Client: The target is a UDP-3-O-[3-hydroxymyristoyl] glucosamine N-acyltransferase non-repeat region domain-containing protein from Planctomycetota.

Target sequence: MEQYSILSELVDLAETLGMTVRRAPSGDGSSTHPGGAIVKLKGREILFLDPSAPVADQIDVVALALRGRAEIENRFLAPELRAAIDQAGRD

Starting binder: SNSKFLVIIYFKFSEEEDAKEIAKFIYEFVQKYGGTPEQQFIILKQIIDVLKEDETDDEIRKILENLLKVAKDDPEFAKAVKEVMKEFLN

Computed backbone of the complex, before any changes:
Amino acid sequence: MEQYSILSELVDLAETLGMTVRRAPSGDGSSTHPGGAIVKLKGREILFLDPSAPVADQIDVVALALRGRAEIENRFLAPELRAAIDQAGRD
Amino acid sequence: SNSKFLVIIYFKFSEEEDAKEIAKFIYEFVQKYGGTPEQQFIILKQIIDVLKEDETDDEIRKILENLLKVAKDDPEFAKAVKEVMKEFLN
Repeated sequence: MEQYSILSELVDLAETLGMTVRRAPSGDGSSTHPGGAIVKLKGREILFLDPSAPVADQIDVVALALRGRAEIENRFLAPELRAAIDQAGRD
Repeated sequence: SNSKFLVIIYFKFSEEEDAKEIAKFIYEFVQKYGGTPEQQFIILKQIIDVLKEDETDDEIRKILENLLKVAKDDPEFAKAVKEVMKEFLN
């Protein structure tokens, strides 16, 4: 499964779990600001993905947002998606 | 580093207190993530657009008014708030 497809599937999963995904450039145009961020406010989770960041960094943001959730722990996922969630931020 | 952080906020209902706490959080997040004034406007607008789905117009107005107070020493951000208020009122 190629990286864009992994990102797309992880975004779909995040939306299924009730997150709102938005595309927004981060303020740090340097390499120190990978991928995006997540905000939780008034019961809403907003996941910002930086479209100018490498796809792998965007995958890491979504995967970190999904990691450790009970809905993910008990779900069948393609091996590539499970691996991305398990490996996010940990190289 | 700050682009990979997870922020979790729980709010109890007090209409004025909630609006103040929400405004403080939004400002802090936008300052940390948004960078340029243009990017700060984009992030602020998207947060407000999402909140509009579930909140009353009155609650959104209170959040924006409190954002102006929080940003009293930040004229570029205050300008962004005023632009969002203009779009919200139309």

Consultant: Every structure and outcome here is a prediction, with no measured affinity behind it.

Client: The first candidate changes the binder's asparagine 2 to glutamine and aspartate 54 to glutamate. Asp54, in helix 3, salt-bridges target Arg44; Asn2 has no steady contact.

Consultant: It ranks worse than the starting baseline. Glu54 keeps the bridge and Gln2 grazes target Asp91, so the contacts offer no explanation.

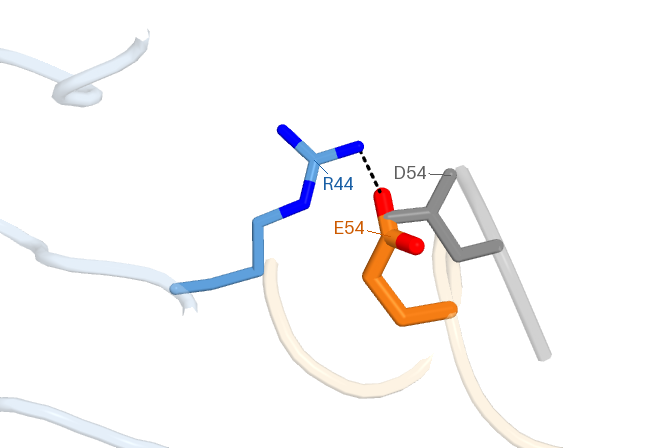
Aspartate 54 to glutamate beside Arg44, with the old side chain gray, the new orange and target residues blue. Only one of the repeated predictions is pictured each time, with dashes for its possible hydrogen bonds; the text goes by what most predictions agree on, which may be fewer bonds.

Client: Phenylalanine 29 to leucine and valine 50 to isoleucine? In helix 2, Phe29 covers target Ala37, Val39 and Phe48; Val50 meets target Arg44 and Ile46.

Consultant: Computed binding drops sharply, with no reliable placement. Lost aromatic surface or crowding at 50 could be responsible.

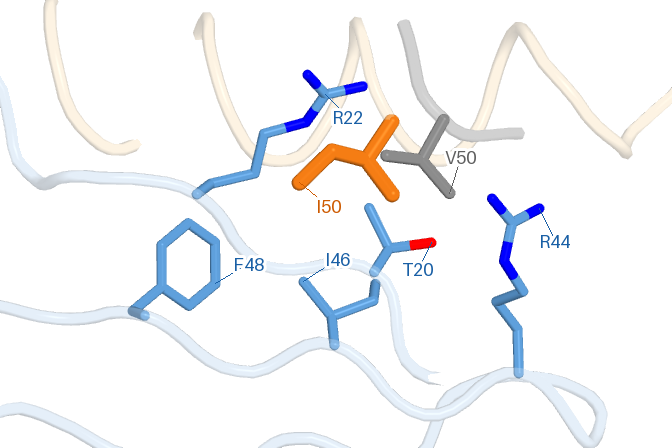
Valine 50 to isoleucine near target Arg44, Ile46 and Phe48.

Client: Valine 7 to threonine and glutamate 53 to histidine? Only Glu53 holds the target, bridging Arg44.

Consultant: The ranking is essentially unchanged. Thr7 brushes target residues 32–34 and His53 only skims Arg44, but a new bridge from binder Asp49 to target Arg22 may compensate.

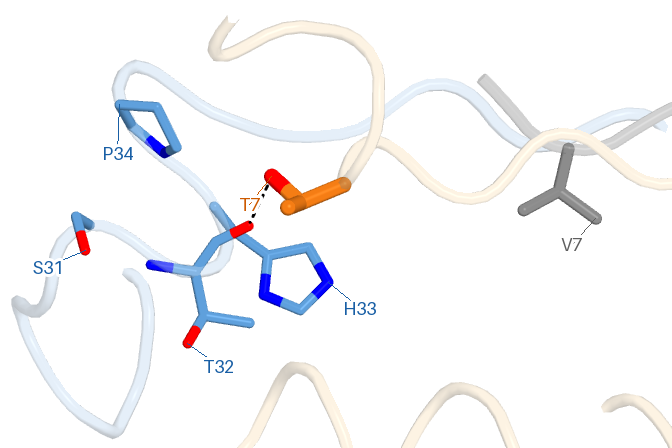
Valine 7 to threonine near target Thr32, His33 and Pro34.

Client: Isoleucine 42 to phenylalanine and glutamate 55 to isoleucine? Ile42 grazes target Ala24; Glu55, in a loop, bridges target Lys42.

Consultant: The calculation strongly disfavors this. Phe42 rests against Ala24, but the bridge disappears and the binder shifts, losing hydrogen bonds to the target's Arg23 and Ser26 backbone. Those losses probably outweigh the gains.

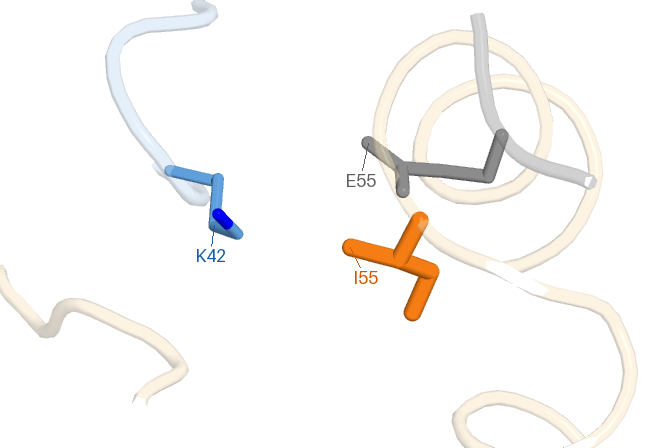
Glutamate 55 to isoleucine beside target Lys42.

Client: Glutamine 39 to tryptophan, glutamate 53 to proline and glutamate 55 to proline? They bond with the target's Ser26 backbone, Arg44 and Lys42, respectively.

Consultant: This ranks far worse and yields no dependable complex. Both acids are gone, and proline may distort the end of helix 3.

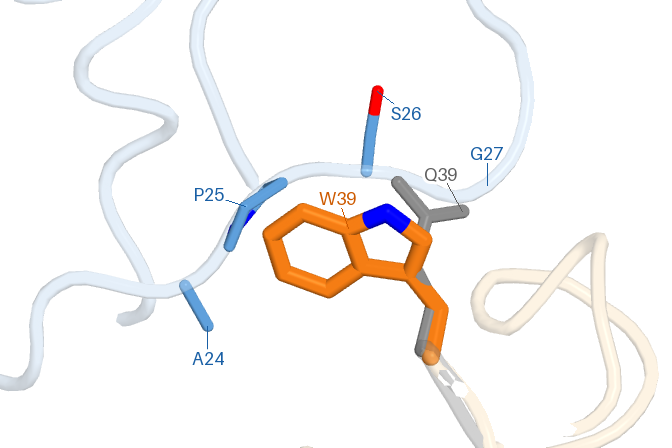
Glutamine 39 to tryptophan, overlaid on the earlier pose near target Ser26 and Gly27.

Client: Phenylalanine 11 to lysine and glutamate 55 to aspartate? Phe11, on the binder's strand, skims target Leu41; Glu55 pairs with target Lys42.

Consultant: Predicted binding weakens greatly, and the docking becomes uncertain. Lysine may disrupt hydrophobic packing, or the shorter acid may fall short.

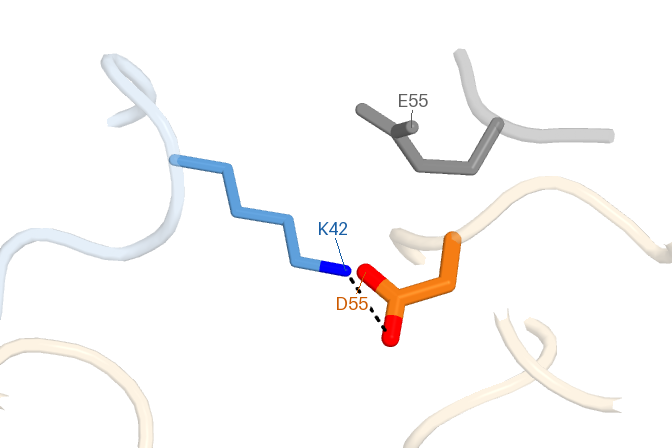
Glutamate 55 to aspartate beside target Lys42.

Client: Phenylalanine 5 to leucine and glycine 34 to glutamate? Phe5 has no lasting contact; the loop's Gly34 brushes target Gly27.

Consultant: Computed binding goes down. Leu5 and Glu34 graze target Pro34 and His33, while binder Tyr33 loses its hydrogen bonds to target Ala24 and Gly27. Replacing flexible glycine may reshape that turn.

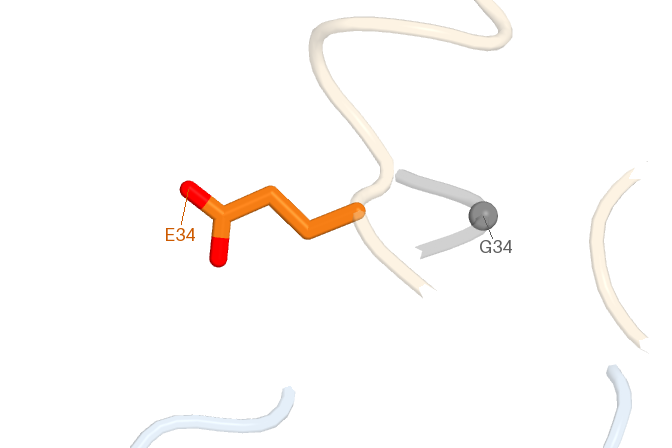
Glycine 34 to glutamate, with no target residue close enough to draw.

Client: Serine 3 to aspartate, aspartate 18 to arginine and leucine 51 to methionine? Only Leu51, in helix 3, engages the target, at Leu41 and Lys42.

Consultant: These are predicted to destabilize the complex severely. The binder moves, Met51 keeps only a faint Leu41 contact, and Arg18 approaches Lys42, suggesting poorer packing plus charge repulsion.

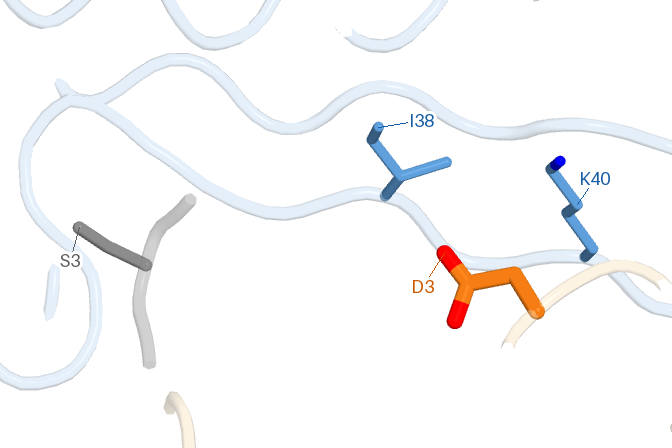
Serine 3 to aspartate near target Ile38 and Lys40.

Client: Serine 3 to tyrosine and glycine 35 to serine? Ser3 has no steady partner; Gly35 just reaches target Gly27.

Consultant: The pair ranks far worse, without a trustworthy pose. Such sparse original contacts don't explain why.

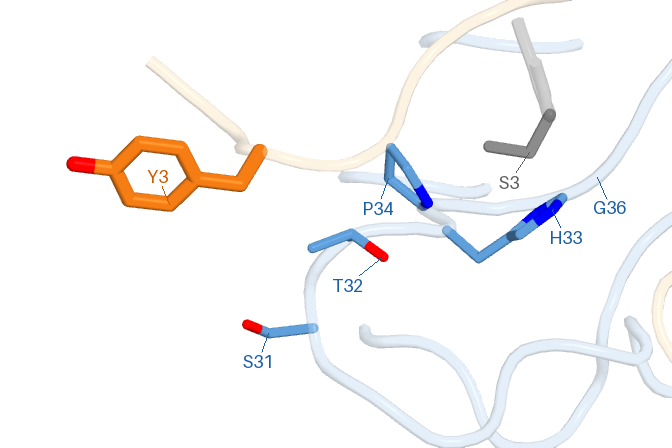
Serine 3 to tyrosine, overlaid on the earlier pose near target His33 and Pro34.

Client: Serine 3 to phenylalanine, leucine 6 to asparagine and glutamate 55 to glutamine? The helix 1 pair lacks steady contacts; Glu55 bridges target Lys42.

Consultant: The calculation disfavors it. Gln55 still touches Lys42 without the charge pairing, and binder Tyr33 loses its hydrogen bonds to the target. Either loss could contribute.

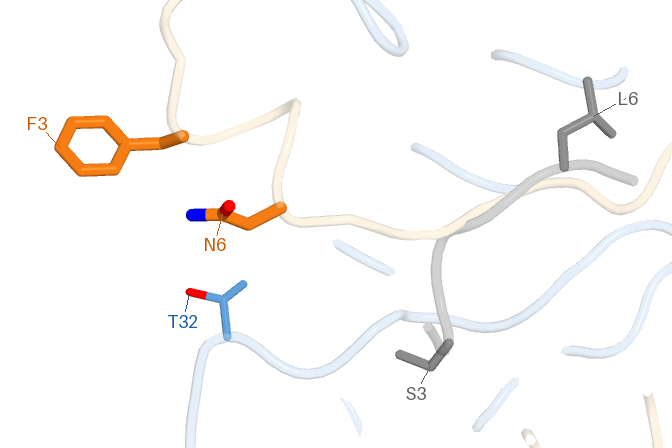
Serine 3 to phenylalanine and leucine 6 to asparagine near target Thr32.

Client: Lysine 4 to methionine and valine 50 to leucine? Lys4 grazes target Pro34; Val50 lies against target Arg44 and Ile46.

Consultant: Computed binding falls steeply. Met4 loses contact, although Leu50 also reaches target Thr20 and Arg22. Binder Asp54 stops packing against Arg44, but the contacts hardly explain so large a drop.

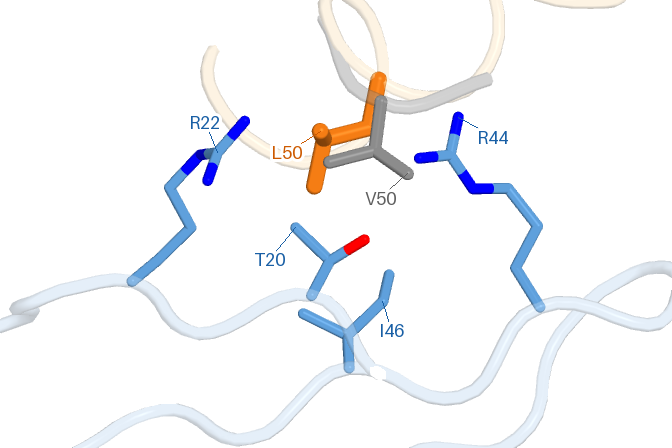
Valine 50 to leucine among target Thr20, Arg22, Arg44 and Ile46.

Client: Isoleucine 8 to asparagine and tyrosine 33 to phenylalanine? Ile8 has no steady contact. Tyr33, ending helix 2, hydrogen-bonds to target Ala24 and Gly27, with neighbors including target His33, Gly36, Ala37 and Phe48.

Consultant: This ranks better and becomes the baseline, with both replacements. Asn8 meets target Pro34. Phe33 gives up those hydrogen bonds but keeps those four neighbors and gains a backbone bond to target His33. A plain ring may suit this largely nonpolar patch, though either replacement could be responsible.

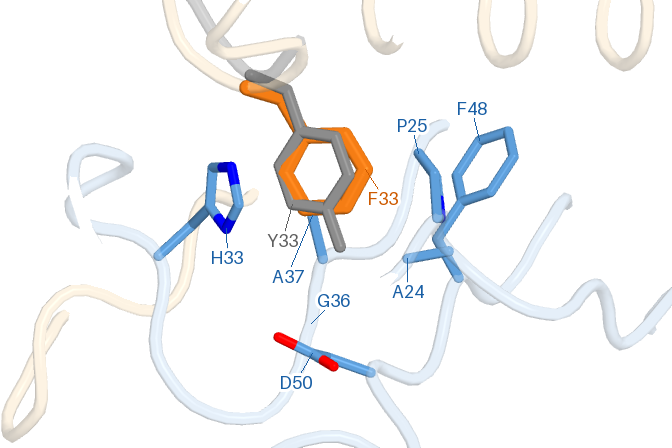
Tyrosine 33 to phenylalanine among target Ala24, His33, Ala37 and Phe48.

Client: Isoleucine 9 to threonine, tyrosine 10 to phenylalanine and glutamate 55 to glutamine? On the strand, Ile9 contacts target Val61 and Leu64, and Tyr10 pairs backbones with target Ile38. Glu55 bridges target Lys42.

Consultant: Computed binding holds about level, so the baseline stays. Thr9 loses Val61, Phe10 keeps the pairing and adds target Ala37, and Gln55 hydrogen-bonds to Lys42. A neutral polar partner there seems tolerable in this setting.

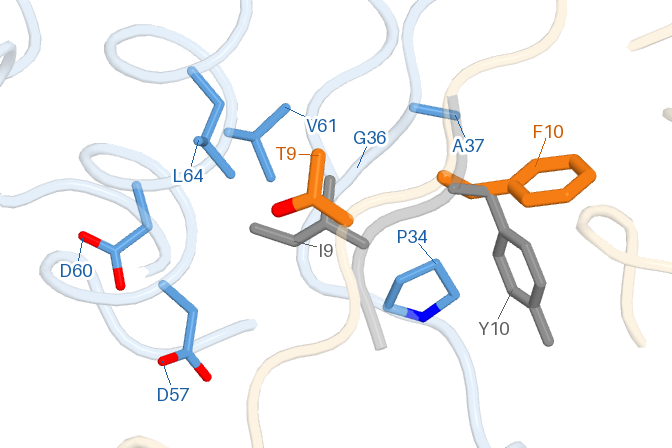
Isoleucine 9 to threonine and tyrosine 10 to phenylalanine near target Ala37, Val61 and Leu64.

Client: Isoleucine 43 to tryptophan and valine 50 to aspartate? Along helix 3, Ile43 contacts target Ala24 and Phe48, and Val50 target Arg44 and Ile46.

Consultant: They rank far worse, with no convincing arrangement. Tryptophan may be too bulky, and aspartate would put charge against hydrophobic Ile46.

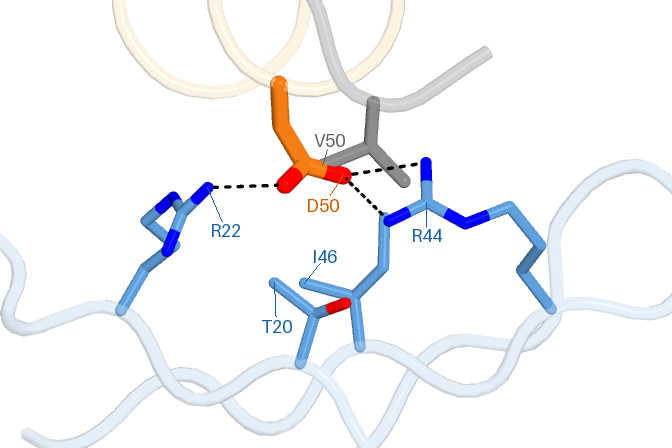
Valine 50 to aspartate near target Arg44 and Ile46.

Client: Isoleucine 47 to leucine and glutamate 55 to alanine? Ile47 leans on target Phe48; Glu55 bridges target Lys42.

Consultant: This is predicted to weaken binding greatly. Leu47 retains Phe48, but the binder shifts, and both Ala55 and binder Glu17 are left without a bridge to Lys42. Losing polar partners for that lysine probably hurts.

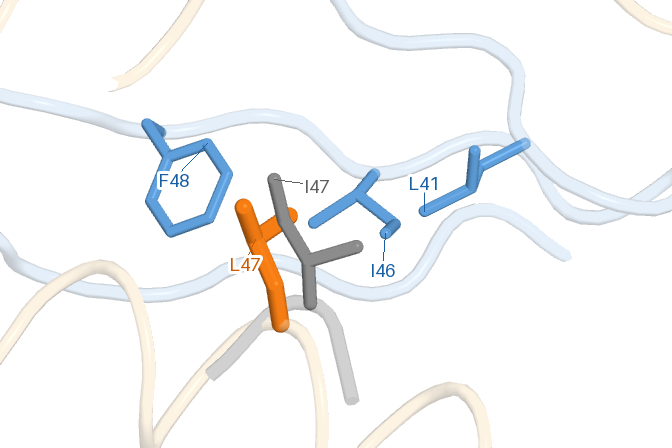
Isoleucine 47 to leucine near target Leu41, Ile46 and Phe48.

Client: Lysine 4 to glutamate and leucine 51 to glutamate? Lys4 lacks steady contact here; Leu51 sits against target Leu41 and Lys42.

Consultant: The calculation heavily disfavors them. The pose changes, and Glu51 touches Leu41 without bridging Lys42, so its charge may be stranded against a hydrophobic surface.

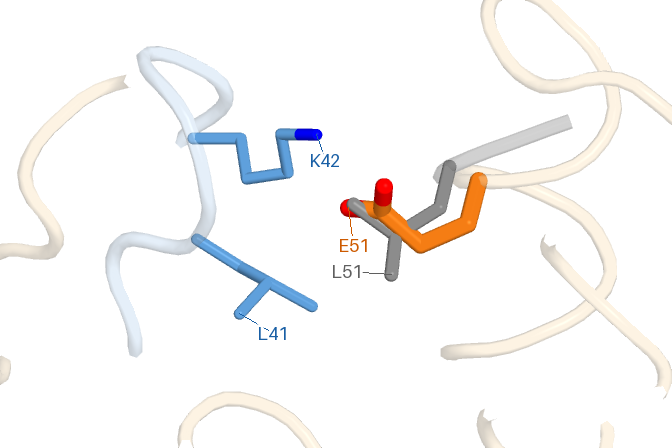
Leucine 51 to glutamate beside target Leu41 and Lys42.

Client: Isoleucine 22 to aspartate, lysine 32 to alanine and glycine 35 to serine? Ile22, in helix 2, contacts target Leu41 and Lys42; the others skim target His33.

Consultant: Computed binding goes up, and all three enter the baseline. Asp22 keeps both contacts and bridges Lys42, while Ala32 and Ser35 touch only lightly. The binder shifts, and its Val7 and Asn8 gain hydrogen bonds to the target's 33–36 backbone. These and the bridge plausibly help, though no replacement is isolated.

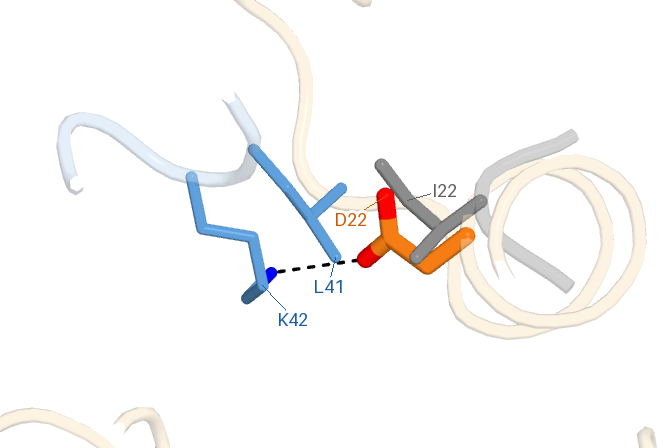
Isoleucine 22 to aspartate beside target Leu41 and Lys42.

Client: Isoleucine 43 to arginine and glutamate 59 to aspartate? Ile43 contacts target Phe48; Glu59, in helix 4, bridges target Lys42.

Consultant: It ranks far worse, and no reliable pose emerges. Arginine may fit poorly against Phe48, or the shorter acid may miss Lys42.

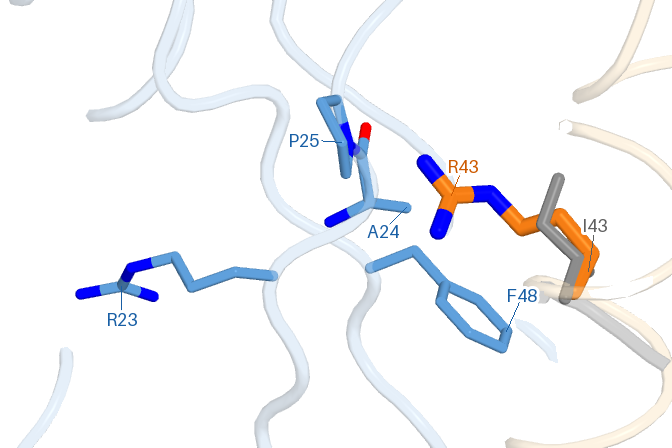
Isoleucine 43 to arginine, overlaid on the earlier pose near target Ala24 and Phe48.

Client: Which design ranks best overall?

Consultant: The one carrying Asn8, Asp22, Ala32, Phe33 and Ser35, which ranks better than the start and has a confidently predicted interface.

Final binder: SNSKFLVNIYFKFSEEEDAKEDAKFIYEFVQAFGSTPEQQFIILKQIIDVLKEDETDDEIRKILENLLKVAKDDPEFAKAVKEVMKEFLN

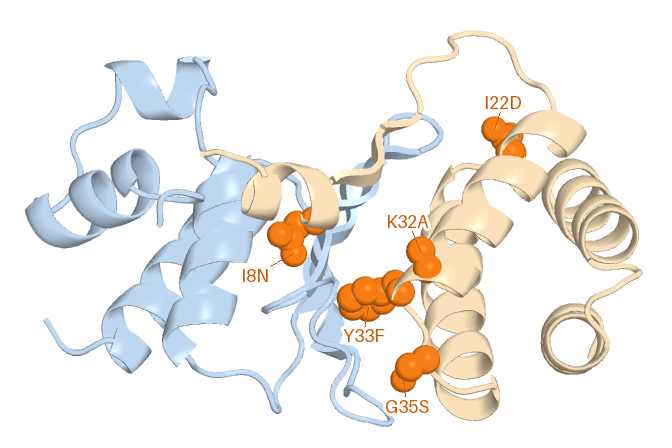
The final complex, target pale blue and binder pale orange, with changed side chains as orange spheres.

Client: What does this target want from a binder?

Consultant: The predictions favor hydrophobic cover for target Ala37, Val39, Leu41 and Phe48, supplied by binder Phe25, Ile26, Phe29, Phe33, Ile43 and Ile47, with compact Val50 against target Ile46. Binder residues 8, 10 and 12 pair backbones with target Ile38 and Lys40, and Asn8 also bonds to the neighboring target loop.

They also favor acids around the target's positive charges: binder Glu17, Asp22, Glu55 and Glu59 for Lys42, and Glu53 and Asp54 for Arg44.

Since replacements come in groups, the warnings are inferences. The calculations disfavor candidates with bulk or charge at binder position 43, departures from Val50 or Leu51, nonpolar residues at 55, or a positive charge near target Lys42.